# Substitutions in a nanobody directed at a DUF7007 domain-containing protein

The target was a DUF7007 domain-containing protein from Oscillospiraceae.

Target sequence: MNWNMILPPETSPWGSVQYCEKVASGIFSVSTASHGGIMVYSELSPLFLPTAWNCGFSFSGWRCFEEDCDAPIVIRELLDRGVLCAPHGMSRAEYEHTIDQSIQHHHPKYWNARVRHEVRVHAAIKRAEEKFR

Starting nanobody, numbered sequentially along the chain: QVQLVETGGGLVQAGGSLRLSCATSGFPIRNSDNGWYRQAPGKERELVASIQFFNLFYYADSVKGRFTISRDNAKNTISLEMNSLKPDDTAVYYCNIERRFGSDENNWGQGTQVTVSS

Backbone model:
């Protein structure tokens, strides 16, 4: 099946869907009467760090990230992969600072794992560059 | 169609306070980034404060601790409480709705003048 044809979720773990907007292929922003979050099609798990995925919860074939505490995880993962840009009026650095403060407060384990991952990637790049000397 | 109307501007003495209000319609403000920008004569428009979707707050360094942005999703209202005003805060203030996903629509109000005299 072509995953570009992933349809928006019809139900949500937060109640009846009132508004739904596509963030990226298979990733949707969902709002209900009093709540909402980001819903990620479950087969997209390989595109996320495992520690990021673990911050969400499963619902009817979706991985769900609550709007206040968990949704910034998805935003950080999409920024890292070049899928999402900073909003108008903010530099990427300013936007990242805002997102990362929330993540460090609510998900320090994910944050620490992401920092370790970035260190490993940087070291691997440095070793590759030295090999070509 | 998204519409935004700013109110609450005026003339105030340095050290005074003002509350700006932005009445919105045509799109739920909960599902967008909501901001206040300002533009002084001869300067570029700058972001002063915003509430990003998912309730992430931003303030420019020049206004931290003095300004507070808020929104009321039920009333579709975005507000800016401005305290300890300085002459350097003199500008036209604009509210803004930016849809982060879907259309590239970026919507502005007409602006409201804030003048801070010494």

All structures and binding effects are computed estimates that experiments would need to confirm.

## 1. Glu98Ala

Binder Glu98 (CDR3) lay against target Pro87 and His88 and hydrogen-bonded to the His88 backbone. The variant's predicted engagement faded, and the starting design remained the template. Alanine made no lasting contact, and binder Tyr37 and Trp108 also stopped packing on target His88, suggesting that glutamate helped seat this loop.

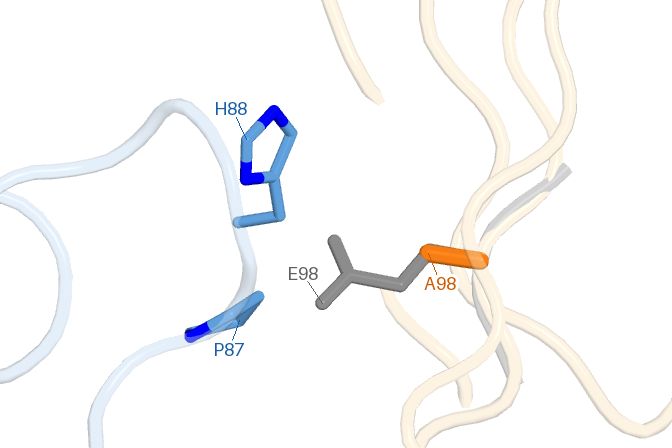
Glu98Ala beside target Pro87 and His88, with the old side chain gray, the new one orange and target residues blue. Only one of the repeated predictions is pictured each time, with dashes for its possible hydrogen bonds; some don't hold up in repeat predictions, and the text doesn't count them.

## 2. Gln52Leu

Binder Gln52 (CDR2) rested on target Tyr95. With leucine in place, the binder was predicted to outperform the template and replaced it. Leucine kept that contact, probably suiting the aromatic ring better than a polar amide without a hydrogen-bond partner.

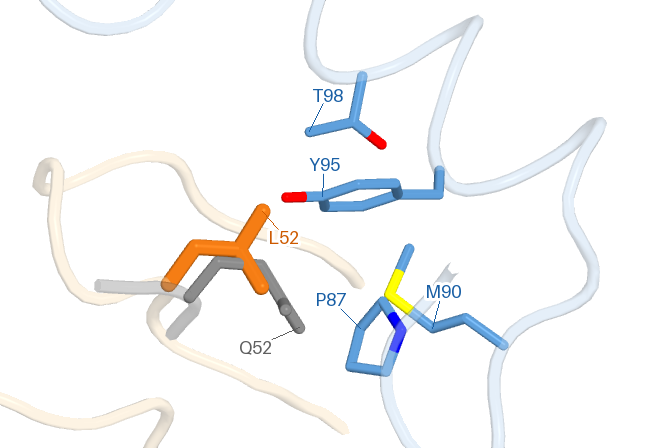
Gln52Leu beside target Pro87, Met90, Tyr95 and Thr98.

## 3. Phe54Tyr + Arg100Gln

Binder Phe54 (CDR2) touched target Pro72, Ile75, Tyr95 and Ile99, while Arg100 (CDR3) met target Pro87 and hydrogen-bonded to the Cys85 backbone. Predicted interaction was strongly disfavoured, and the pair was discarded. No reliable complex emerged, so this trial could not separate their effects.

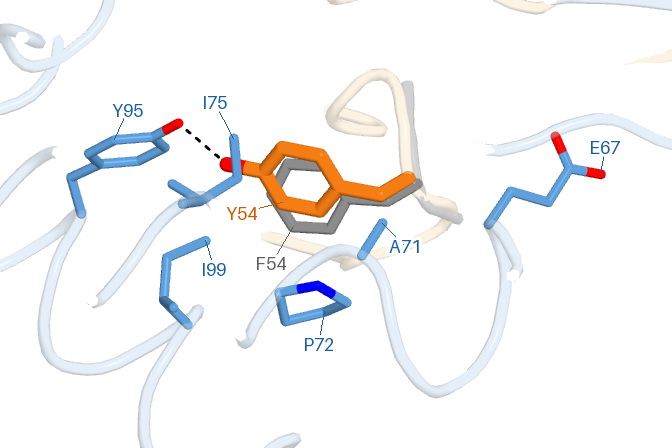
Phe54Tyr near target Pro72, Ile75, Tyr95 and Ile99.

## 4. Phe54Tyr + Tyr58Phe + Gly102Glu

Binder Phe54 occupied the same hydrophobic patch, Tyr58 (CDR2) lay on target Met90 and Glu94, hydrogen-bonding to the latter, and Gly102 (CDR3) grazed target Lys22. Predicted binding was stronger, and this variant became the template.

Tyr54 hydrogen-bonded to target Ser29 and packed against Ile38, Glu67, Ala71 and Ile75. Phe58 kept its packing without the hydrogen bond. Glu102 leaned on target Lys22 and bonded through its backbone to Glu21 and Lys22, perhaps securing CDR3 along that strand.

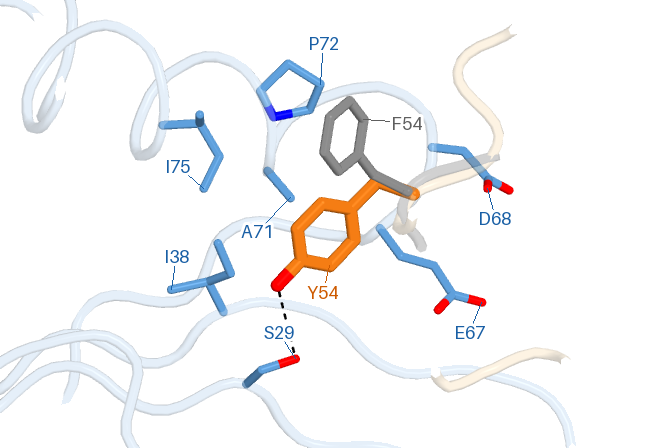
Phe54Tyr among target Ser29, Ile38, Glu67, Ala71 and Ile75.

## 5. Arg30Asn + Glu98Ser

Binder Arg30 (CDR1) formed a salt bridge with target Glu67 and hydrogen bonds to Ser31 and the Thr32 and His35 backbones; Glu98 held target Pro87 and His88. Modelled binding moved sharply downward, and the template was kept. Asn30 only brushed target Ser31 and Thr32, and Ser98 had no stable partner. Both were probably too short.

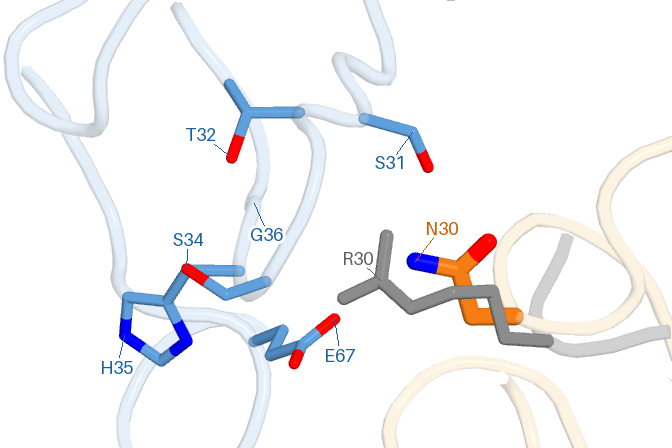
Arg30Asn beside target Ser31, Thr32, His35 and Glu67.

## 6. Tyr54Phe

Binder Tyr54 hydrogen-bonded to target Ser29 and touched Ile38, Glu67, Ala71 and Ile75. Predicted affinity stayed roughly level, and tyrosine was retained. Phenylalanine kept only target Ala71 and Ile75. The hydroxyl thus seemed dispensable, and the gain in trial 4 more likely came from position 58, position 102 or both.

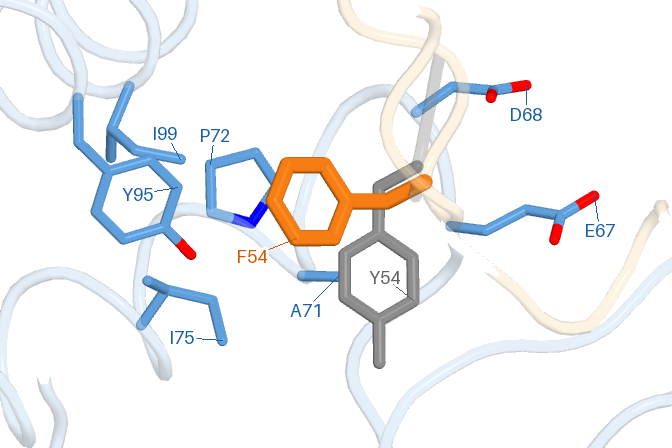
Tyr54Phe near target Glu67, Ala71 and Ile75.

## 7. Phe58Tyr + Arg100Tyr + Glu102Gln

Binder Phe58 covered target Met90 and Glu94, Arg100 engaged target Cys85, Pro87 and Tyr95, and Glu102 ran along target Glu21 and Lys22. Predicted engagement faded severely, leaving the template unchanged. The complex could not be modelled confidently. Tyrosine had previously been accommodated at position 58, making the CDR3 substitutions likelier causes.

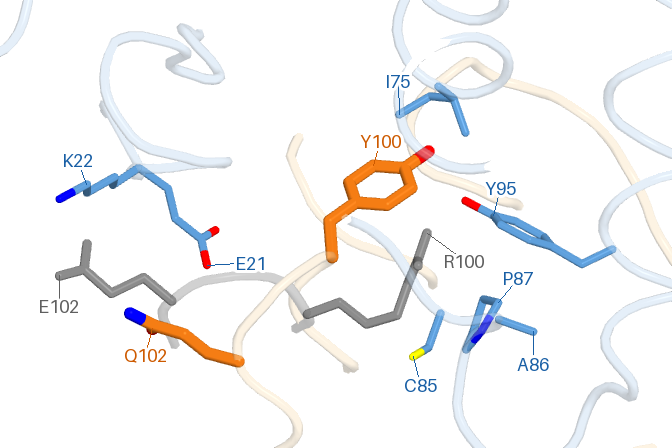
Arg100Tyr + Glu102Gln near target Glu21, Lys22, Cys85, Pro87 and Tyr95.

## 8. Asn31Thr + Asn55Gly + Glu102Gly

Binder Asn31 (CDR1) touched target Tyr19 and hydrogen-bonded to Ser31, Asn55 (CDR2) bonded to target Asp68, and Glu102 to target Glu21 and Lys22. The variant was predicted to underperform the template by far and was dropped. Thr31 kept only target Tyr19, and both glycines barely reached the target. Hydrogen bonds lost across all three loops plausibly explained the decline.

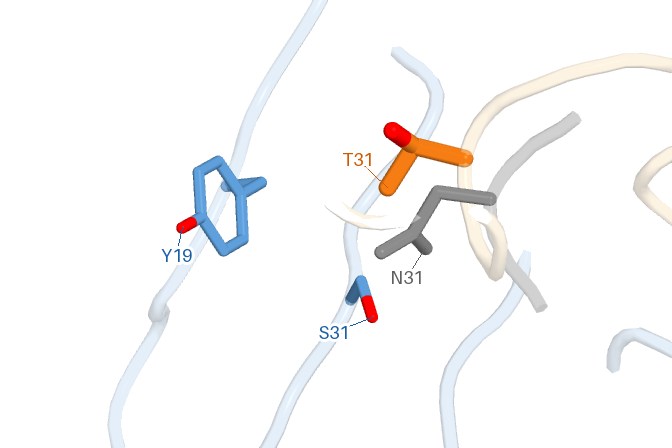
Asn31Thr beside target Tyr19 and Ser31.

## 9. Phe57Tyr + Asn106Gln

Binder Phe57 (CDR2) and Asn106 (CDR3) only skimmed target Thr98 and His88, respectively. Predicted interaction was favoured, and both substitutions entered the template. Tyr57 remained peripheral, whereas Gln106 packed against target His88. Its extra length may have helped, although neither substitution was tested alone.

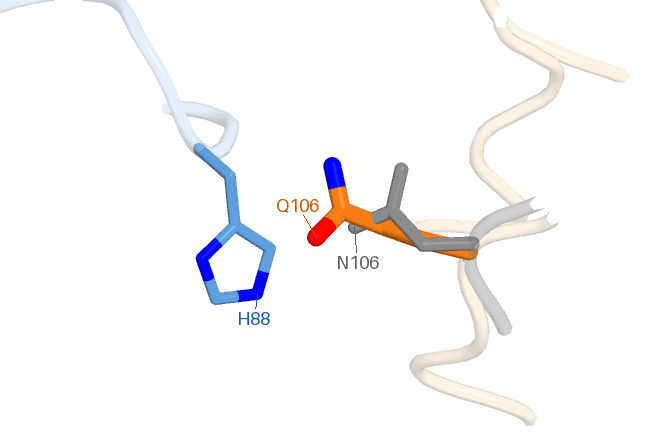
Asn106Gln beside target His88.

## 10. Leu56Met + Phe101Val + Glu102Gln

Binder Leu56 (CDR2) touched target Pro72 and Ile99, Phe101 (CDR3) contacted target Glu21, Val23, Ile75 and Leu84, and Glu102 followed the target strand at Lys22. Predicted binding was much weaker, and the template stood. No dependable binding geometry was found. Valine may have underfilled the phenylalanine site, but the other substitutions could have contributed.

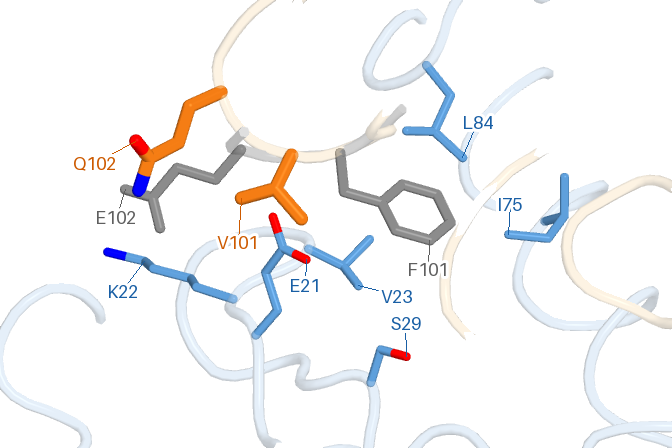
Phe101Val + Glu102Gln near target Glu21, Lys22, Val23, Ile75 and Leu84.

## 11. Arg100Gln

Binder Arg100 packed against target Pro87 and Tyr95 and hydrogen-bonded to Tyr95 and the Cys85 backbone. Modelled binding moved steeply downward, so arginine stayed. Glutamine kept target Pro87 and the Tyr95 hydrogen bond but lost Cys85 and the Tyr95 packing. Binder Glu102 and Ser103 also lost backbone bonds to the target. Arginine's reach and charge probably helped position CDR3, and their loss could account for trial 3.

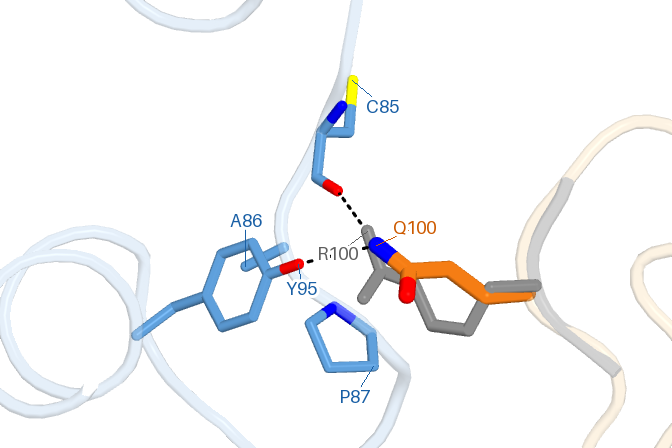
Arg100Gln beside target Cys85, Pro87 and Tyr95.

## 12. Leu52Ile + Phe101Leu

Binder Leu52 lay on target Met90 and Tyr95, and Phe101 on target Glu21, Val23, Ile75 and Leu84. Predicted affinity decreased greatly, and neither substitution was kept. The binder could not be placed with confidence. As both positions stayed hydrophobic, shape probably mattered, through the altered branching at 52, the missing ring at 101 or both.

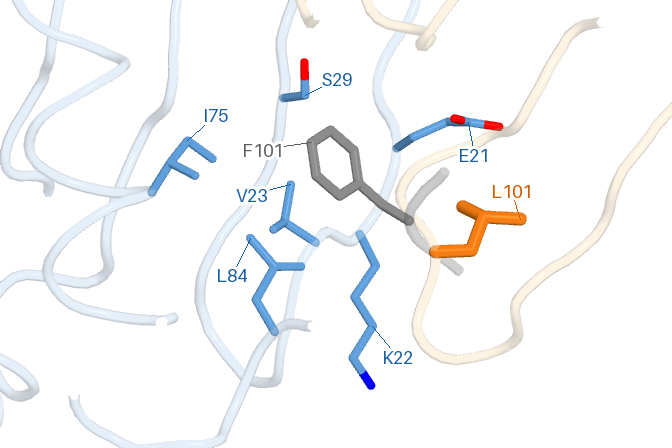
Phe101Leu among target Glu21, Val23, Ile75 and Leu84.

## 13. Phe27Met + Phe58His + Arg100Tyr

Binder Phe27 (CDR1) rested on target Tyr19, Phe58 on target Met90 and Glu94, and Arg100 engaged target Cys85, Pro87 and Tyr95. Predicted engagement faded drastically, and the template was retained. No trustworthy complex resulted. Losing arginine may have sufficed, though the loss of two phenylalanines could not be assessed separately.

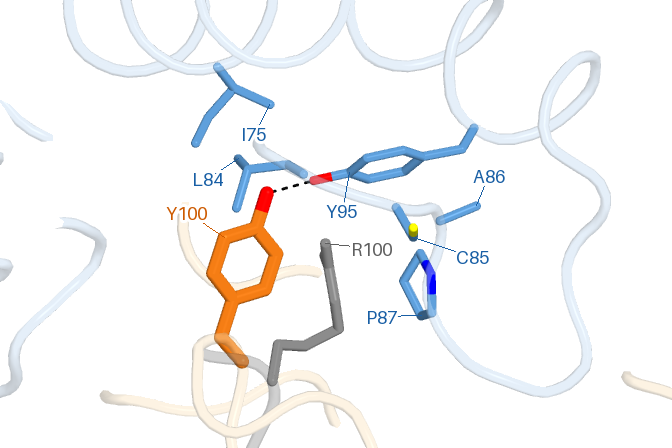
Arg100Tyr near target Cys85, Pro87 and Tyr95.

## 14. Arg100Gln + Ser103Gly

Binder Arg100 made the same contacts, while Ser103 (CDR3) hydrogen-bonded to target Glu21 through backbone and side chain. The variant was predicted to fall far short of the template and was set aside. Gln100 kept only its bond to target Tyr95, and Gly103 made no persistent contact. Because Arg100Gln alone was highly unfavourable, the cost of glycine remained uncertain.

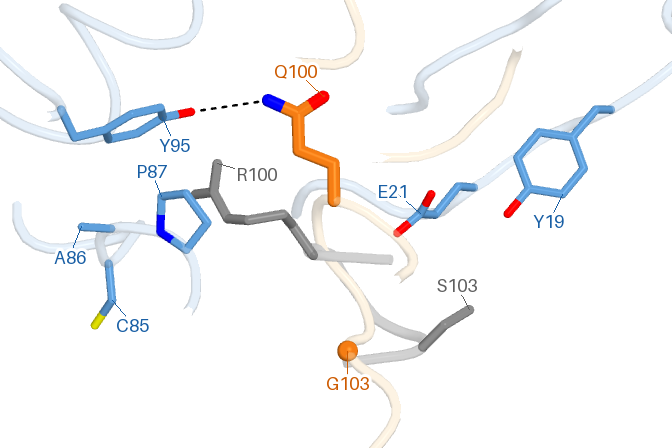
Arg100Gln + Ser103Gly near target Glu21, Cys85, Pro87 and Tyr95.

## 15. Asp33Asn + Phe53Leu

Binder Asp33 (CDR1) grazed target Pro87, and Phe53 (CDR2) touched target Ser29. Predicted interaction was favoured, and the variant became the template. Asn33 stayed marginal and Leu53 had no lasting target contact, so the contacts did not explain the gain.

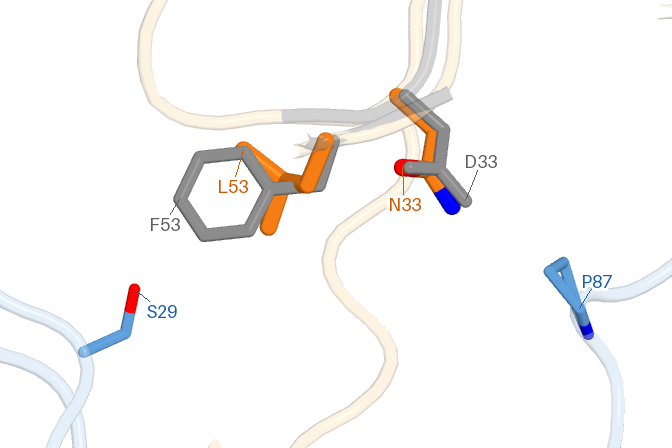
Asp33Asn + Phe53Leu near target Ser29 and Pro87.

## 16. Phe27Leu + Glu98Leu

Binder Phe27 lay against target Tyr19, while Glu98 touched target Pro87 and His88 and bonded to the His88 backbone. Predicted binding was far weaker, and the pair was discarded. Leu27 lost target Tyr19. Leu98 packed on target Pro87 and Met90 but left His88, and binder Tyr37 also lost its bond there. Hydrophobic packing apparently could not make up for these aromatic and polar contacts.

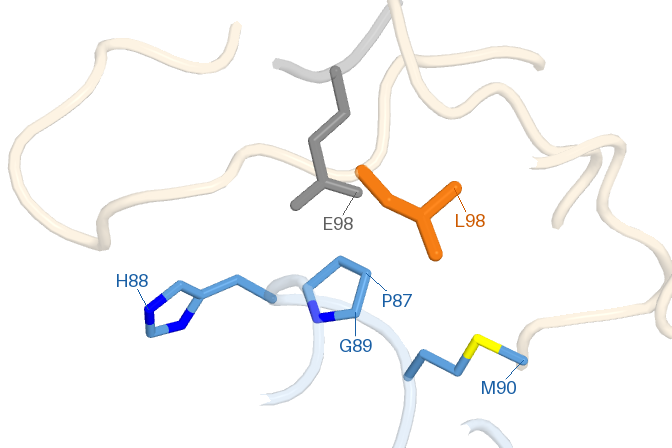
Glu98Leu beside target Pro87, His88, Gly89 and Met90.

## Final design and target preferences

The best design, from trial 15, carried Asp33Asn + Gln52Leu + Phe53Leu + Phe54Tyr + Phe57Tyr + Tyr58Phe + Gly102Glu + Asn106Gln. It was predicted to bind far better than the starting nanobody, with a confidently modelled interface.

Final sequence: QVQLVETGGGLVQAGGSLRLSCATSGFPIRNSNNGWYRQAPGKERELVASILLYNLYFYADSVKGRFTISRDNAKNTISLEMNSLKPDDTAVYYCNIERRFESDEQNWGQGTQVTVSS

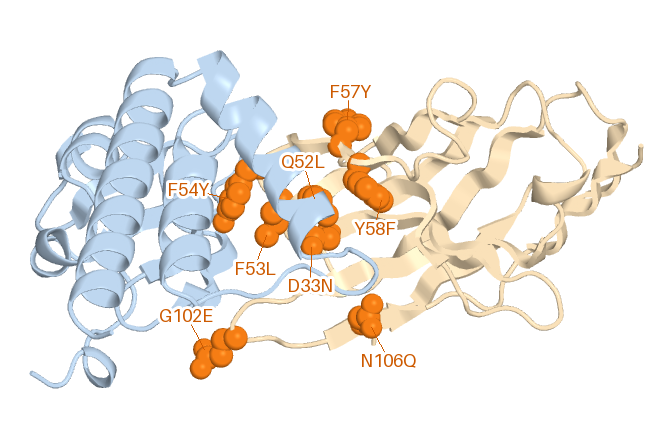
The final complex, with the target pale blue, the binder pale orange and side chains differing from the start as orange spheres.

The predictions favoured hydrophobic binder residues against the target's helices and adjoining Met90: leucine at 52, Leu56 on target Ile99, and Phe58, with either phenylalanine or tyrosine at 54. Around target Pro87 and His88, they favoured Glu98 and Arg100, both supported by single substitutions, although the final arginine retained only its Pro87 packing. Binder Tyr37, Leu47 and Gln106 also lined this loop.

Combined substitutions gave less direct support for aromatic Phe27 on target Tyr19 and Phe101 against target Val23, Ile75 and Leu84. The same held for binder Arg30 opposite target Glu67, Asn31 and Asn55 bonding to target Ser31 and Asp68, and Glu102 and Ser103 along target Glu21 and Lys22. The predictions argued against replacing binder Arg100, putting small or nonpolar residues at 98, removing the rings at 27 and 101, or stripping polar contacts with glycine.